# Fitting a helical minibinder to the flagellar protein FliJ

The site on FliJ, a flagellar protein from Pseudomonadota, posed a problem of mixed chemistry. Its long helical surface presented aromatic and aliphatic side chains among glutamines and charged residues, so a binder had to cover hydrocarbon without stranding polar groups. The starting design, a 69-residue minibinder, laid two helices along this surface. All structures and binding effects described here were computed from models rather than measured.

Target sequence: MVKRSVRLQTVLDLADRNETAAREALANAQKELNDEQLRLRQLDAYMCDYQTRIRGDGQANISVMQYANFQGFIHQLGIALEQQRKKLDFLRQQVDVCTQNWRLAHEKTKGMKDYIAVCRQAEKAEMDKREQQMLDEFSQLRNNYHSE

Starting binder: MSLKELFLKILEVLIEIAISRAKFYPEEDPDDAGEAFRILIELLKSFLKMMRAFEDEDEDEDEDEDEDD

The predicted pose of the binder on its target:
């Protein structure tokens, strides 16, 4: 016969694996968000440097034609920056979803652990009660034998 | 740092973005990686246009008419 706490341990092991998977998914989503944030900061910094070198550095060597080509390049880079910002919004939403999934899995695992602990305490108390009853019965038999 | 070097650094970041999207999102959003590569290609085209404009101004081909007549 298998005790309830032992049977429930198998269910806890599954919940624990599900929580671990959810935690790893959250970690992966957070890493992706962090990596793409760094890339946006790099692009933004390089774009600002590019504009400063053309516009604010006192460079007098840029013709009207070269400036027009520069503006076209900046336009294309702006499209890349906007696409990166949209990706960051998506990744933030994914982190939120993964966080919610992890919290639900964690609560389920914690609840199962708490319940199994209650089951183990009850099982131990029942065993202790049976042992004490057996010792009490044995003592009463001895007392009856010797009371004559 | 030259403008050419700065552009190469921008390309490096865009390449990293395109590779990341191709590696991590091929099933969820396959157009996402394609969009990143398309943007990279357009930036390369724009850069080549700038570089050709600089080089064409440095030289002028011979417009000499022939003297064979």

Each variant was made from the best design so far, called the parent, and compared with it. Edits always refer to the binder.

## L6V and L43S

Binder L6 lay against target Y46, D49 and Y50, and binder L43 against target F73, Q76 and L77. Shortening both leucines was predicted to weaken binding. V6 rested on target Y50 and R53, while S43 only grazed the surface. Lost hydrophobic packing was the likely cost, though the edits could not be separated.

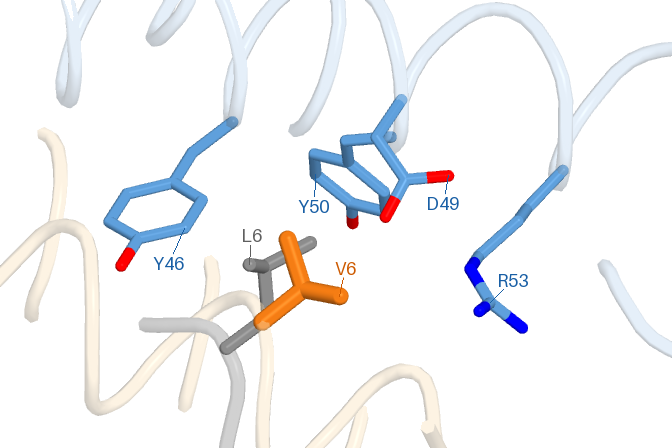
Binder edit L6V beside target Y46, D49, Y50 and R53, with the old side chain gray, the new one orange and target residues blue. Throughout, dashed lines are the polar contacts of just the one model drawn; the discussion ignores those that don't recur across predictions.

## I10M

In the first helix, binder I10 touched target Y46, F73 and L77. With methionine there, the modelled interaction got stronger, and this variant became the parent. M10 kept target Y46 and F73 and exchanged L77 for M47. Its longer, unbranched chain probably fitted more easily among the rings. Farther along, binder Y25 gained target F90 and L91, and binder K23 formed a salt bridge with target E32.

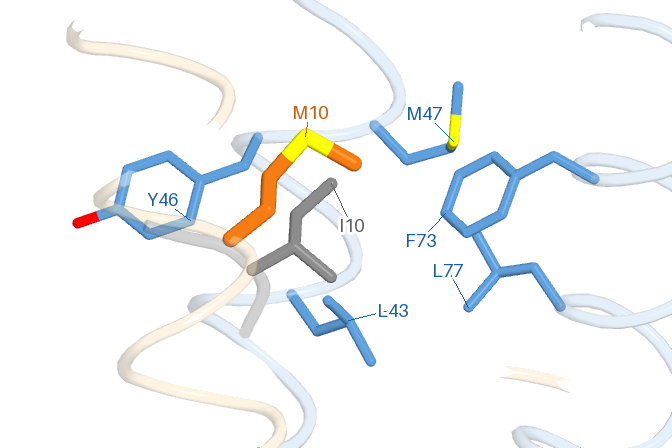
I10M among target L43, Y46, M47, F73 and L77.

## F7G, L43Y and F47V

Binder F7 leaned on target Y50, binder L43 on target F73, Q76, L77 and A80, and binder F47 on target F73. Replacing all three was predicted to diminish binding severely, and no reliable pose emerged. Removing two rings, crowding position 43 and placing a flexible glycine in a helix could each have contributed.

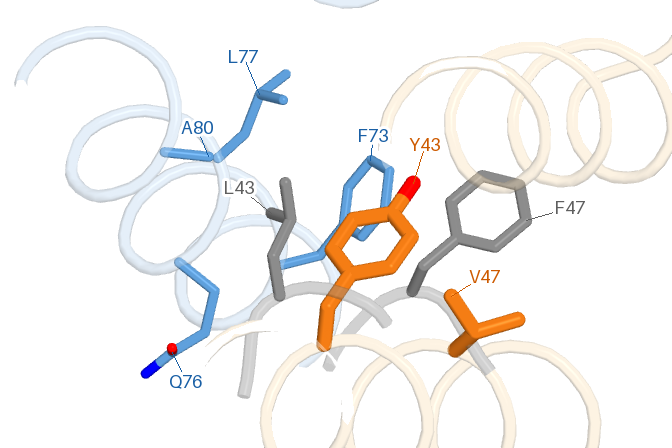
L43Y and F47V with target F73, Q76, L77 and A80.

## F7Y, A36L and F54M

These edits altered binder F7, against target Y50; binder A36, against target Q83; and binder F54, against target Y50, I62 and Q66. The combination was expected to hurt binding. Y7 added target F73 and L36 kept Q83, but M54 merely brushed Q66. Reduced coverage at position 54 may have outweighed the gain.

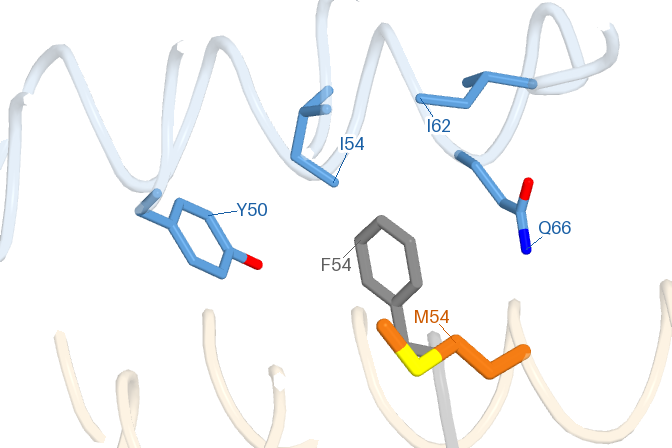
F54M with target Y50, I54, I62 and Q66.

## F7W and E42D

Binder F7, on target Y50, was enlarged, while binder E42, which skimmed target Q76, was shortened. The modelled interaction got weaker. Neither position changed partners, so local contacts offered little explanation, although binder K23 and Y25 lost the contacts that had arrived with M10.

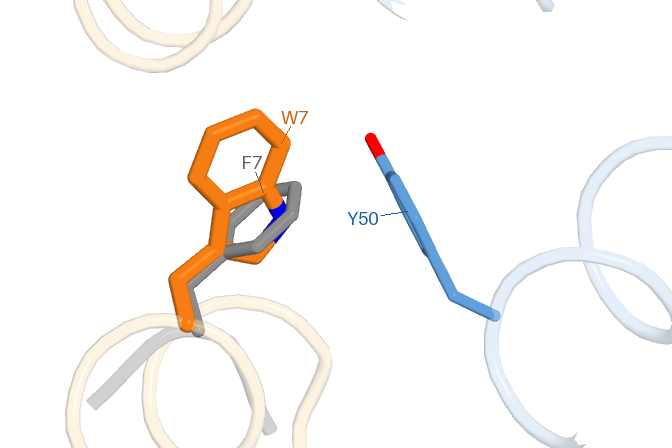
F7W next to target Y50.

## L6A and A53L

Binder L6 spanned target Y46, D49, Y50 and R53. Binder A53 touched target Q66 and N69, with a backbone hydrogen bond to Q66. This pair of edits was predicted to weaken binding greatly. A6 scarcely reached target Y50, and L53 kept its neighbours but lost the hydrogen bond. Together with the earlier valine variant, this suggested that position 6 needed leucine's reach, though neither edit there was tested alone.

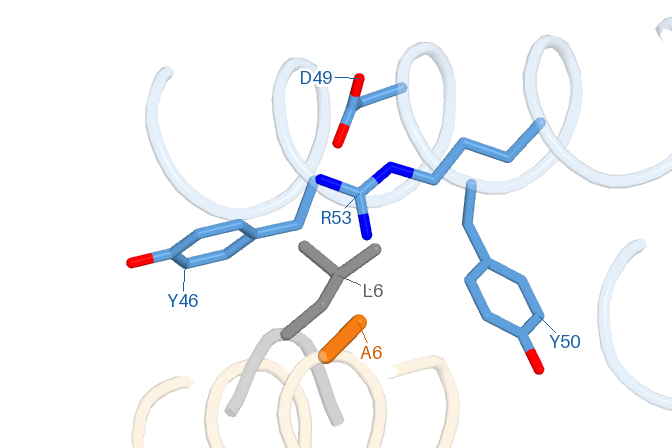
L6A with target Y46, D49, Y50 and R53.

## E28T and S46R

Binder E28 formed a salt bridge with target K87 and lay against F90, while binder S46 sat by target F73 and Q76. Predicted binding was weaker after these edits. T28 made no lasting contact, and R46 lay over target G72 and F73. Losing the charge pair and putting bulk into a close approach between helices were both plausible causes.

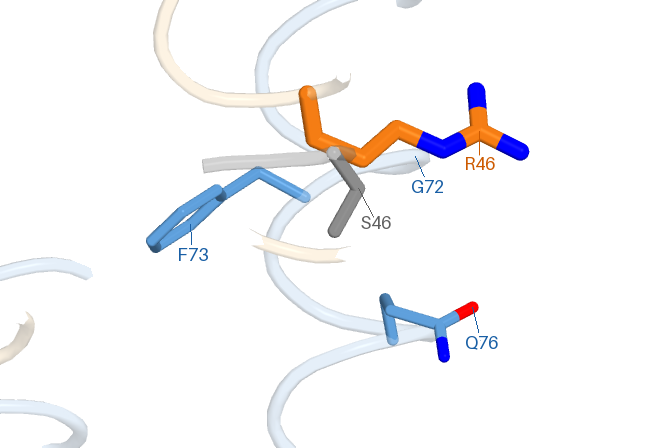
S46R with target G72, F73 and Q76.

## K23R, E42H and L43Y

In the parent, binder K23 paired with target E32, binder E42 grazed target Q76, and binder L43 nestled among target F73, Q76, L77 and A80. The three edits were expected to hurt binding badly. H42 gained a hydrogen bond to target Q76, but R23 lost the salt bridge and Y43 retained only target A80. Tyrosine may have been too large and rigid for the leucine's niche.

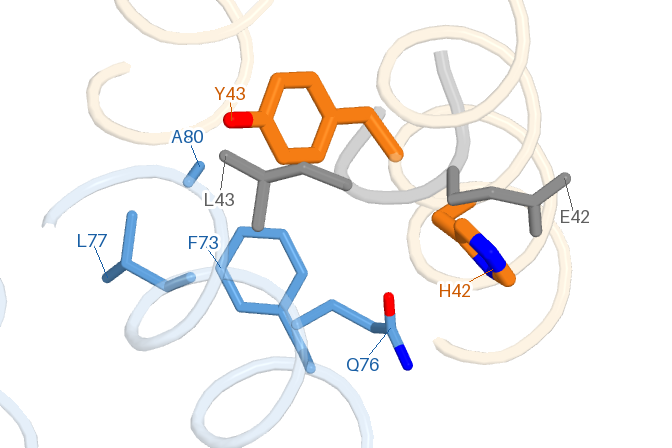
L43Y and E42H with target F73, Q76, L77 and A80.

## M1S and E42T

The backbone of binder M1 hydrogen-bonded to target R53, and binder E42 lay at the fringe of target Q76. Predicted binding was essentially unchanged, so the parent was kept. S1 made no stable contact, but the backbone of binder S2 took over the bond, and T42 settled against target Q76. A backbone interaction presumably did not need methionine's side chain.

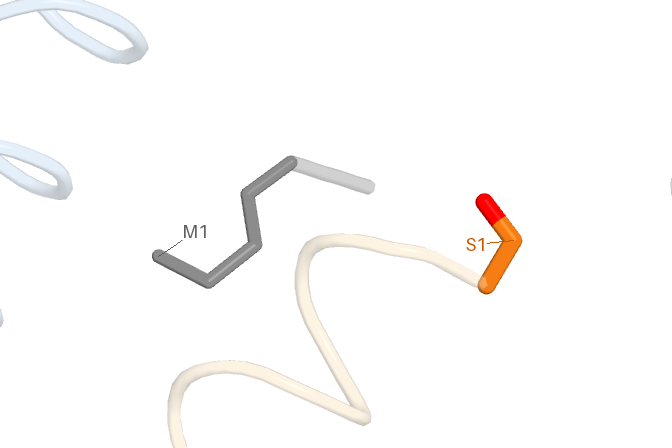
M1S, with the old binder laid onto the new pose and no target residue close enough to draw.

## E27D

Binder E27, which rested on target F90, was shortened by one methylene. The modelled interaction stayed about the same, and the edit was not retained. D27 kept both the charge and the F90 contact, suggesting that the extra length mattered little.

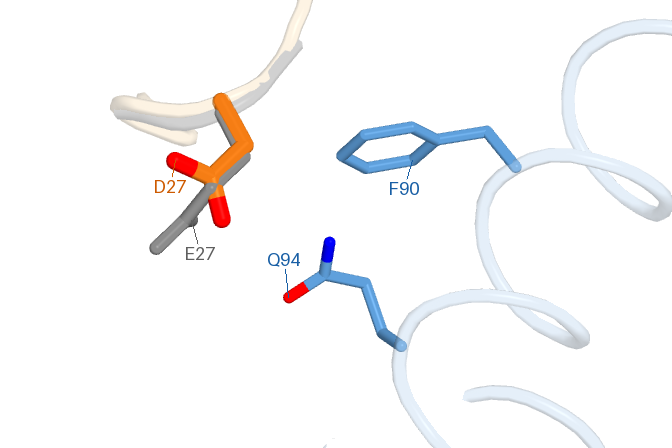
E27D near target F90 and Q94.

## D32M

Binder D32 only brushed target Q83 in this parent, although it had paired with target K87 in the starting design. Methionine here was predicted to diminish binding sharply. M32 found no steady partner, and binder K23 and E28 lost their salt bridges. The aspartate may have stabilized the start of the second helix or complemented nearby positive charge; its direct contacts did not explain so large an effect.

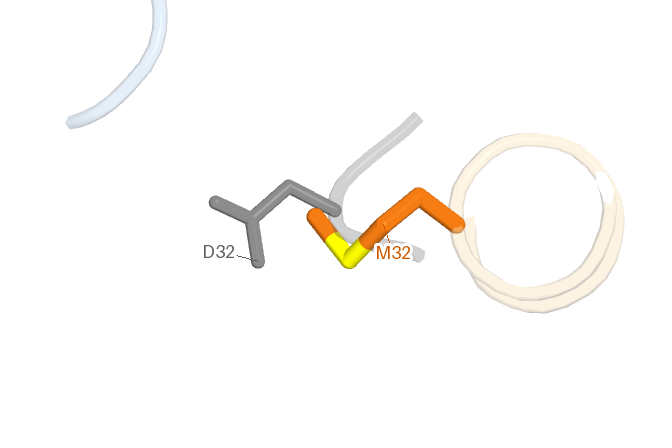
D32M, with no target residue close enough to draw.

## E28Y and E57S

Binder E28 engaged target K87 and F90, and binder E57 lay against target Q66. With both glutamates replaced, the modelled interaction got weaker. Y28 kept target F90 but could not form the salt bridge, and S57 fell out of contact. As with threonine at position 28, losing the carboxylate may have contributed.

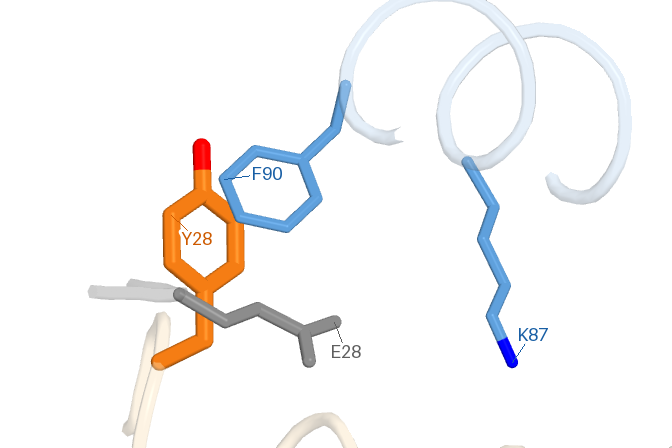
E28Y with target K87 and F90.

## L3D and R21E

Binder L3 touched target Y50, and binder R21 lay against target K87, a residue of like charge. Making both positions acidic was predicted to boost binding, and the variant became the parent. D3 formed a salt bridge with target R53. E21 only grazed target Q84 and K87, but binder S20 now hydrogen-bonded to K87, and binder F24 covered K87 and F90. Better charge matching at both sites was the likely reason, with neither edit's share established.

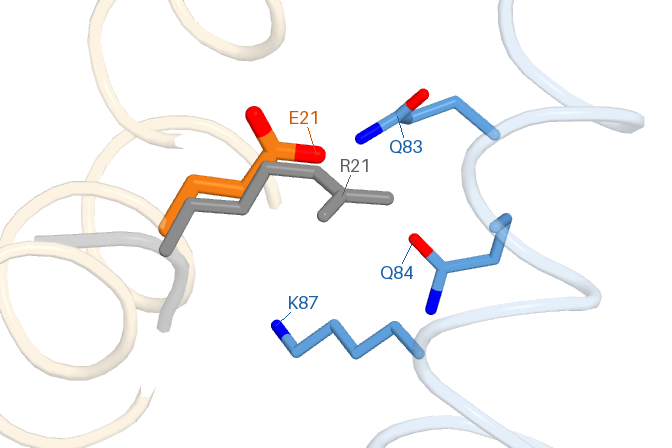
R21E with target Q83, Q84 and K87.

## A36I, M50T and F54D

Along the second helix, binder A36 skimmed target Q83, binder M50 covered target N69, F70 and F73, and binder F54 met target Q66. These edits were expected to hurt binding severely, and the complex could not be modelled with confidence. Exchanging two large hydrophobic side chains for short polar ones probably stripped packing from this end.

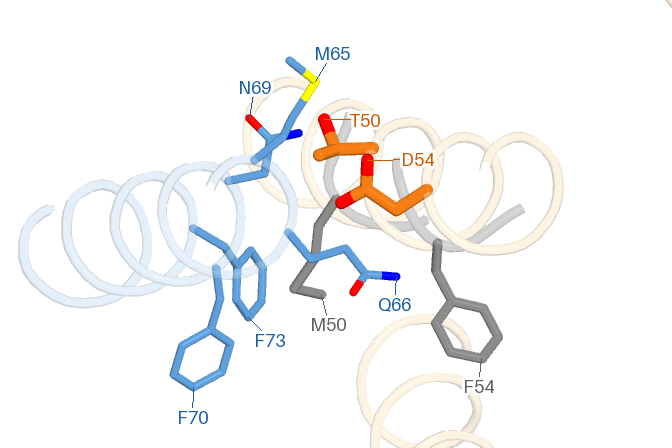
M50T and F54D, laid onto the earlier design's pose, with target M65, Q66, N69, F70 and F73.

## K9Q, M50Q and E57L

Binder K9 lay along target Y46, binder M50 over target N69, F70 and F73, and binder E57 against target Q66. Predicted binding fell steeply, with no trustworthy pose. Glutamine approximates methionine's length, so polarity against the target's phenylalanines was one possible cause, but the other edits could also have been responsible.

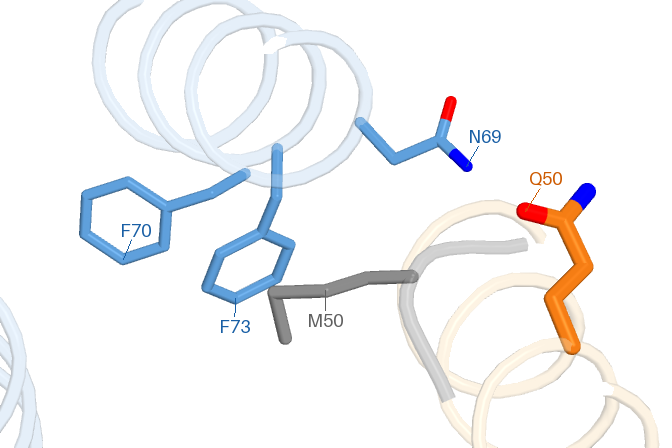
M50Q, laid onto the earlier design's pose, with target N69, F70 and F73.

## S46F

Binder S46, beside target F73 and Q76, was exchanged for an aromatic residue. This single edit was predicted to weaken binding greatly. F46 touched target G72, F73 and Q76, yet binder F47 and M50 both lost target F73. The ring apparently displaced its neighbours' packing, a sign that this position had little spare room.

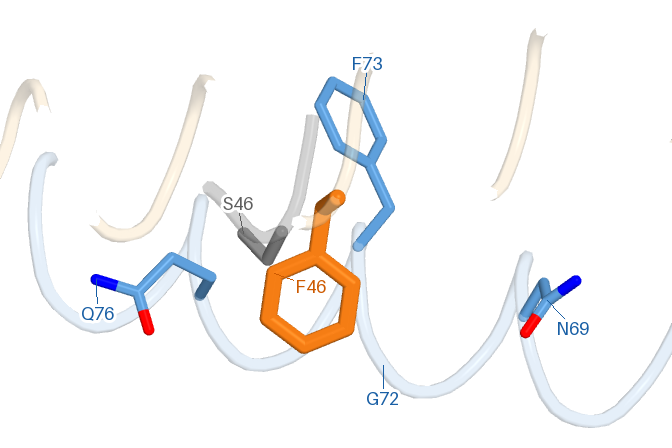
S46F with target N69, G72, F73 and Q76.

## E42K

The charge was reversed at binder E42, which had only a glancing contact with target Q76. The modelled interaction got far weaker, and no dependable pose was found. That contact could not account for the result. Since a variant with neutral threonine had been tolerated, the added positive charge was a likelier cause than the missing acid.

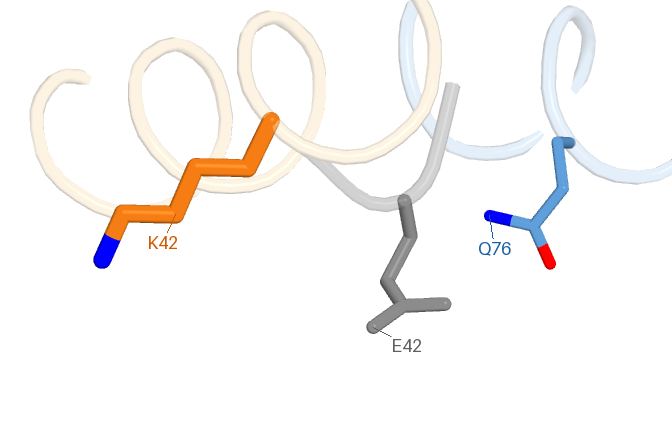
E42K, laid onto the earlier design's pose, with target Q76.

## F7R, E21D and E57Q

Binder F7 rested on target Y50, binder E21 grazed target Q84 and K87, and binder E57 touched target Q66. Together, the edits were predicted to strengthen binding and were carried forward. R7 both lay against and hydrogen-bonded to target Y50, and Q57 hydrogen-bonded to Q66. D21 formed a hydrogen bond with target Q84 and a salt bridge with K87, despite approaching the like-charged target E36. These polar interactions probably supplied the gain, though none was isolated.

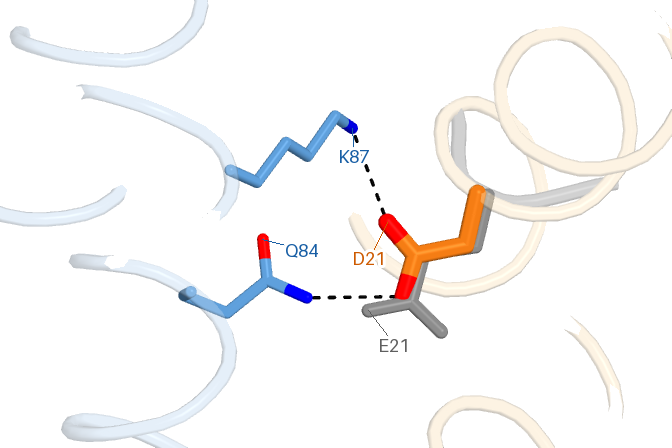
E21D with target Q84 and K87.

## What the predictions favored

This last variant was the best overall, differing from the start by L3D, F7R, I10M, R21D and E57Q. Its interface was modelled with confidence, and its predicted binding was far stronger than that of the starting design.

Final binder: MSDKELRLKMLEVLIEIAISDAKFYPEEDPDDAGEAFRILIELLKSFLKMMRAFEDQDEDEDEDEDEDD

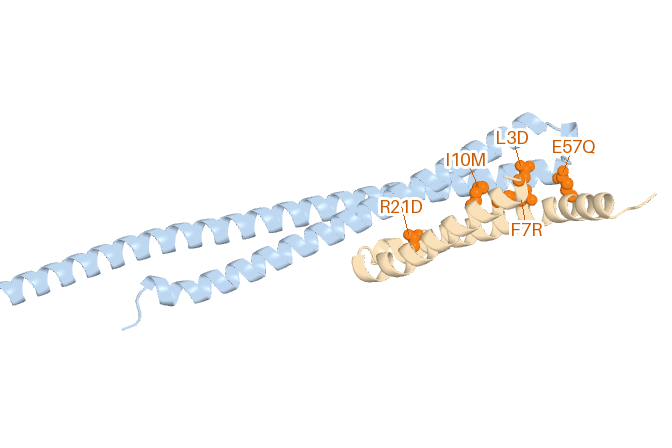
The whole final complex, with the target pale blue, the binder pale orange and side chains that differ from the start as orange spheres.

The predictions favored a hydrophobic centre over target Y46, Y50, F70, F73 and L77, carried by leucines at binder positions 6 and 43, methionines at 10 and 50, and phenylalanine at 47. Binder F54 extended the packing to target Q66, and binder F24 covered target F90 and L91. Among the retained edits, only I10M was shown to help on its own.

Around that centre, the models preferred matched polar groups: acids at binder positions 3 and 21 facing target R53 and K87, arginine at 7 against target Y50, and glutamine at 57 against target Q66. They also favored keeping binder E28, D32 and a small serine at 46, which in the final model hydrogen-bonded to the backbone of target G72 and F73.

The clearest changes to avoid, each predicted to be very costly alone, were phenylalanine at binder position 46, lysine at 42 and methionine at 32. Combined edits also argued, less directly, against shrinking position 6, replacing the leucine at 43 with serine or tyrosine, and making position 50 polar.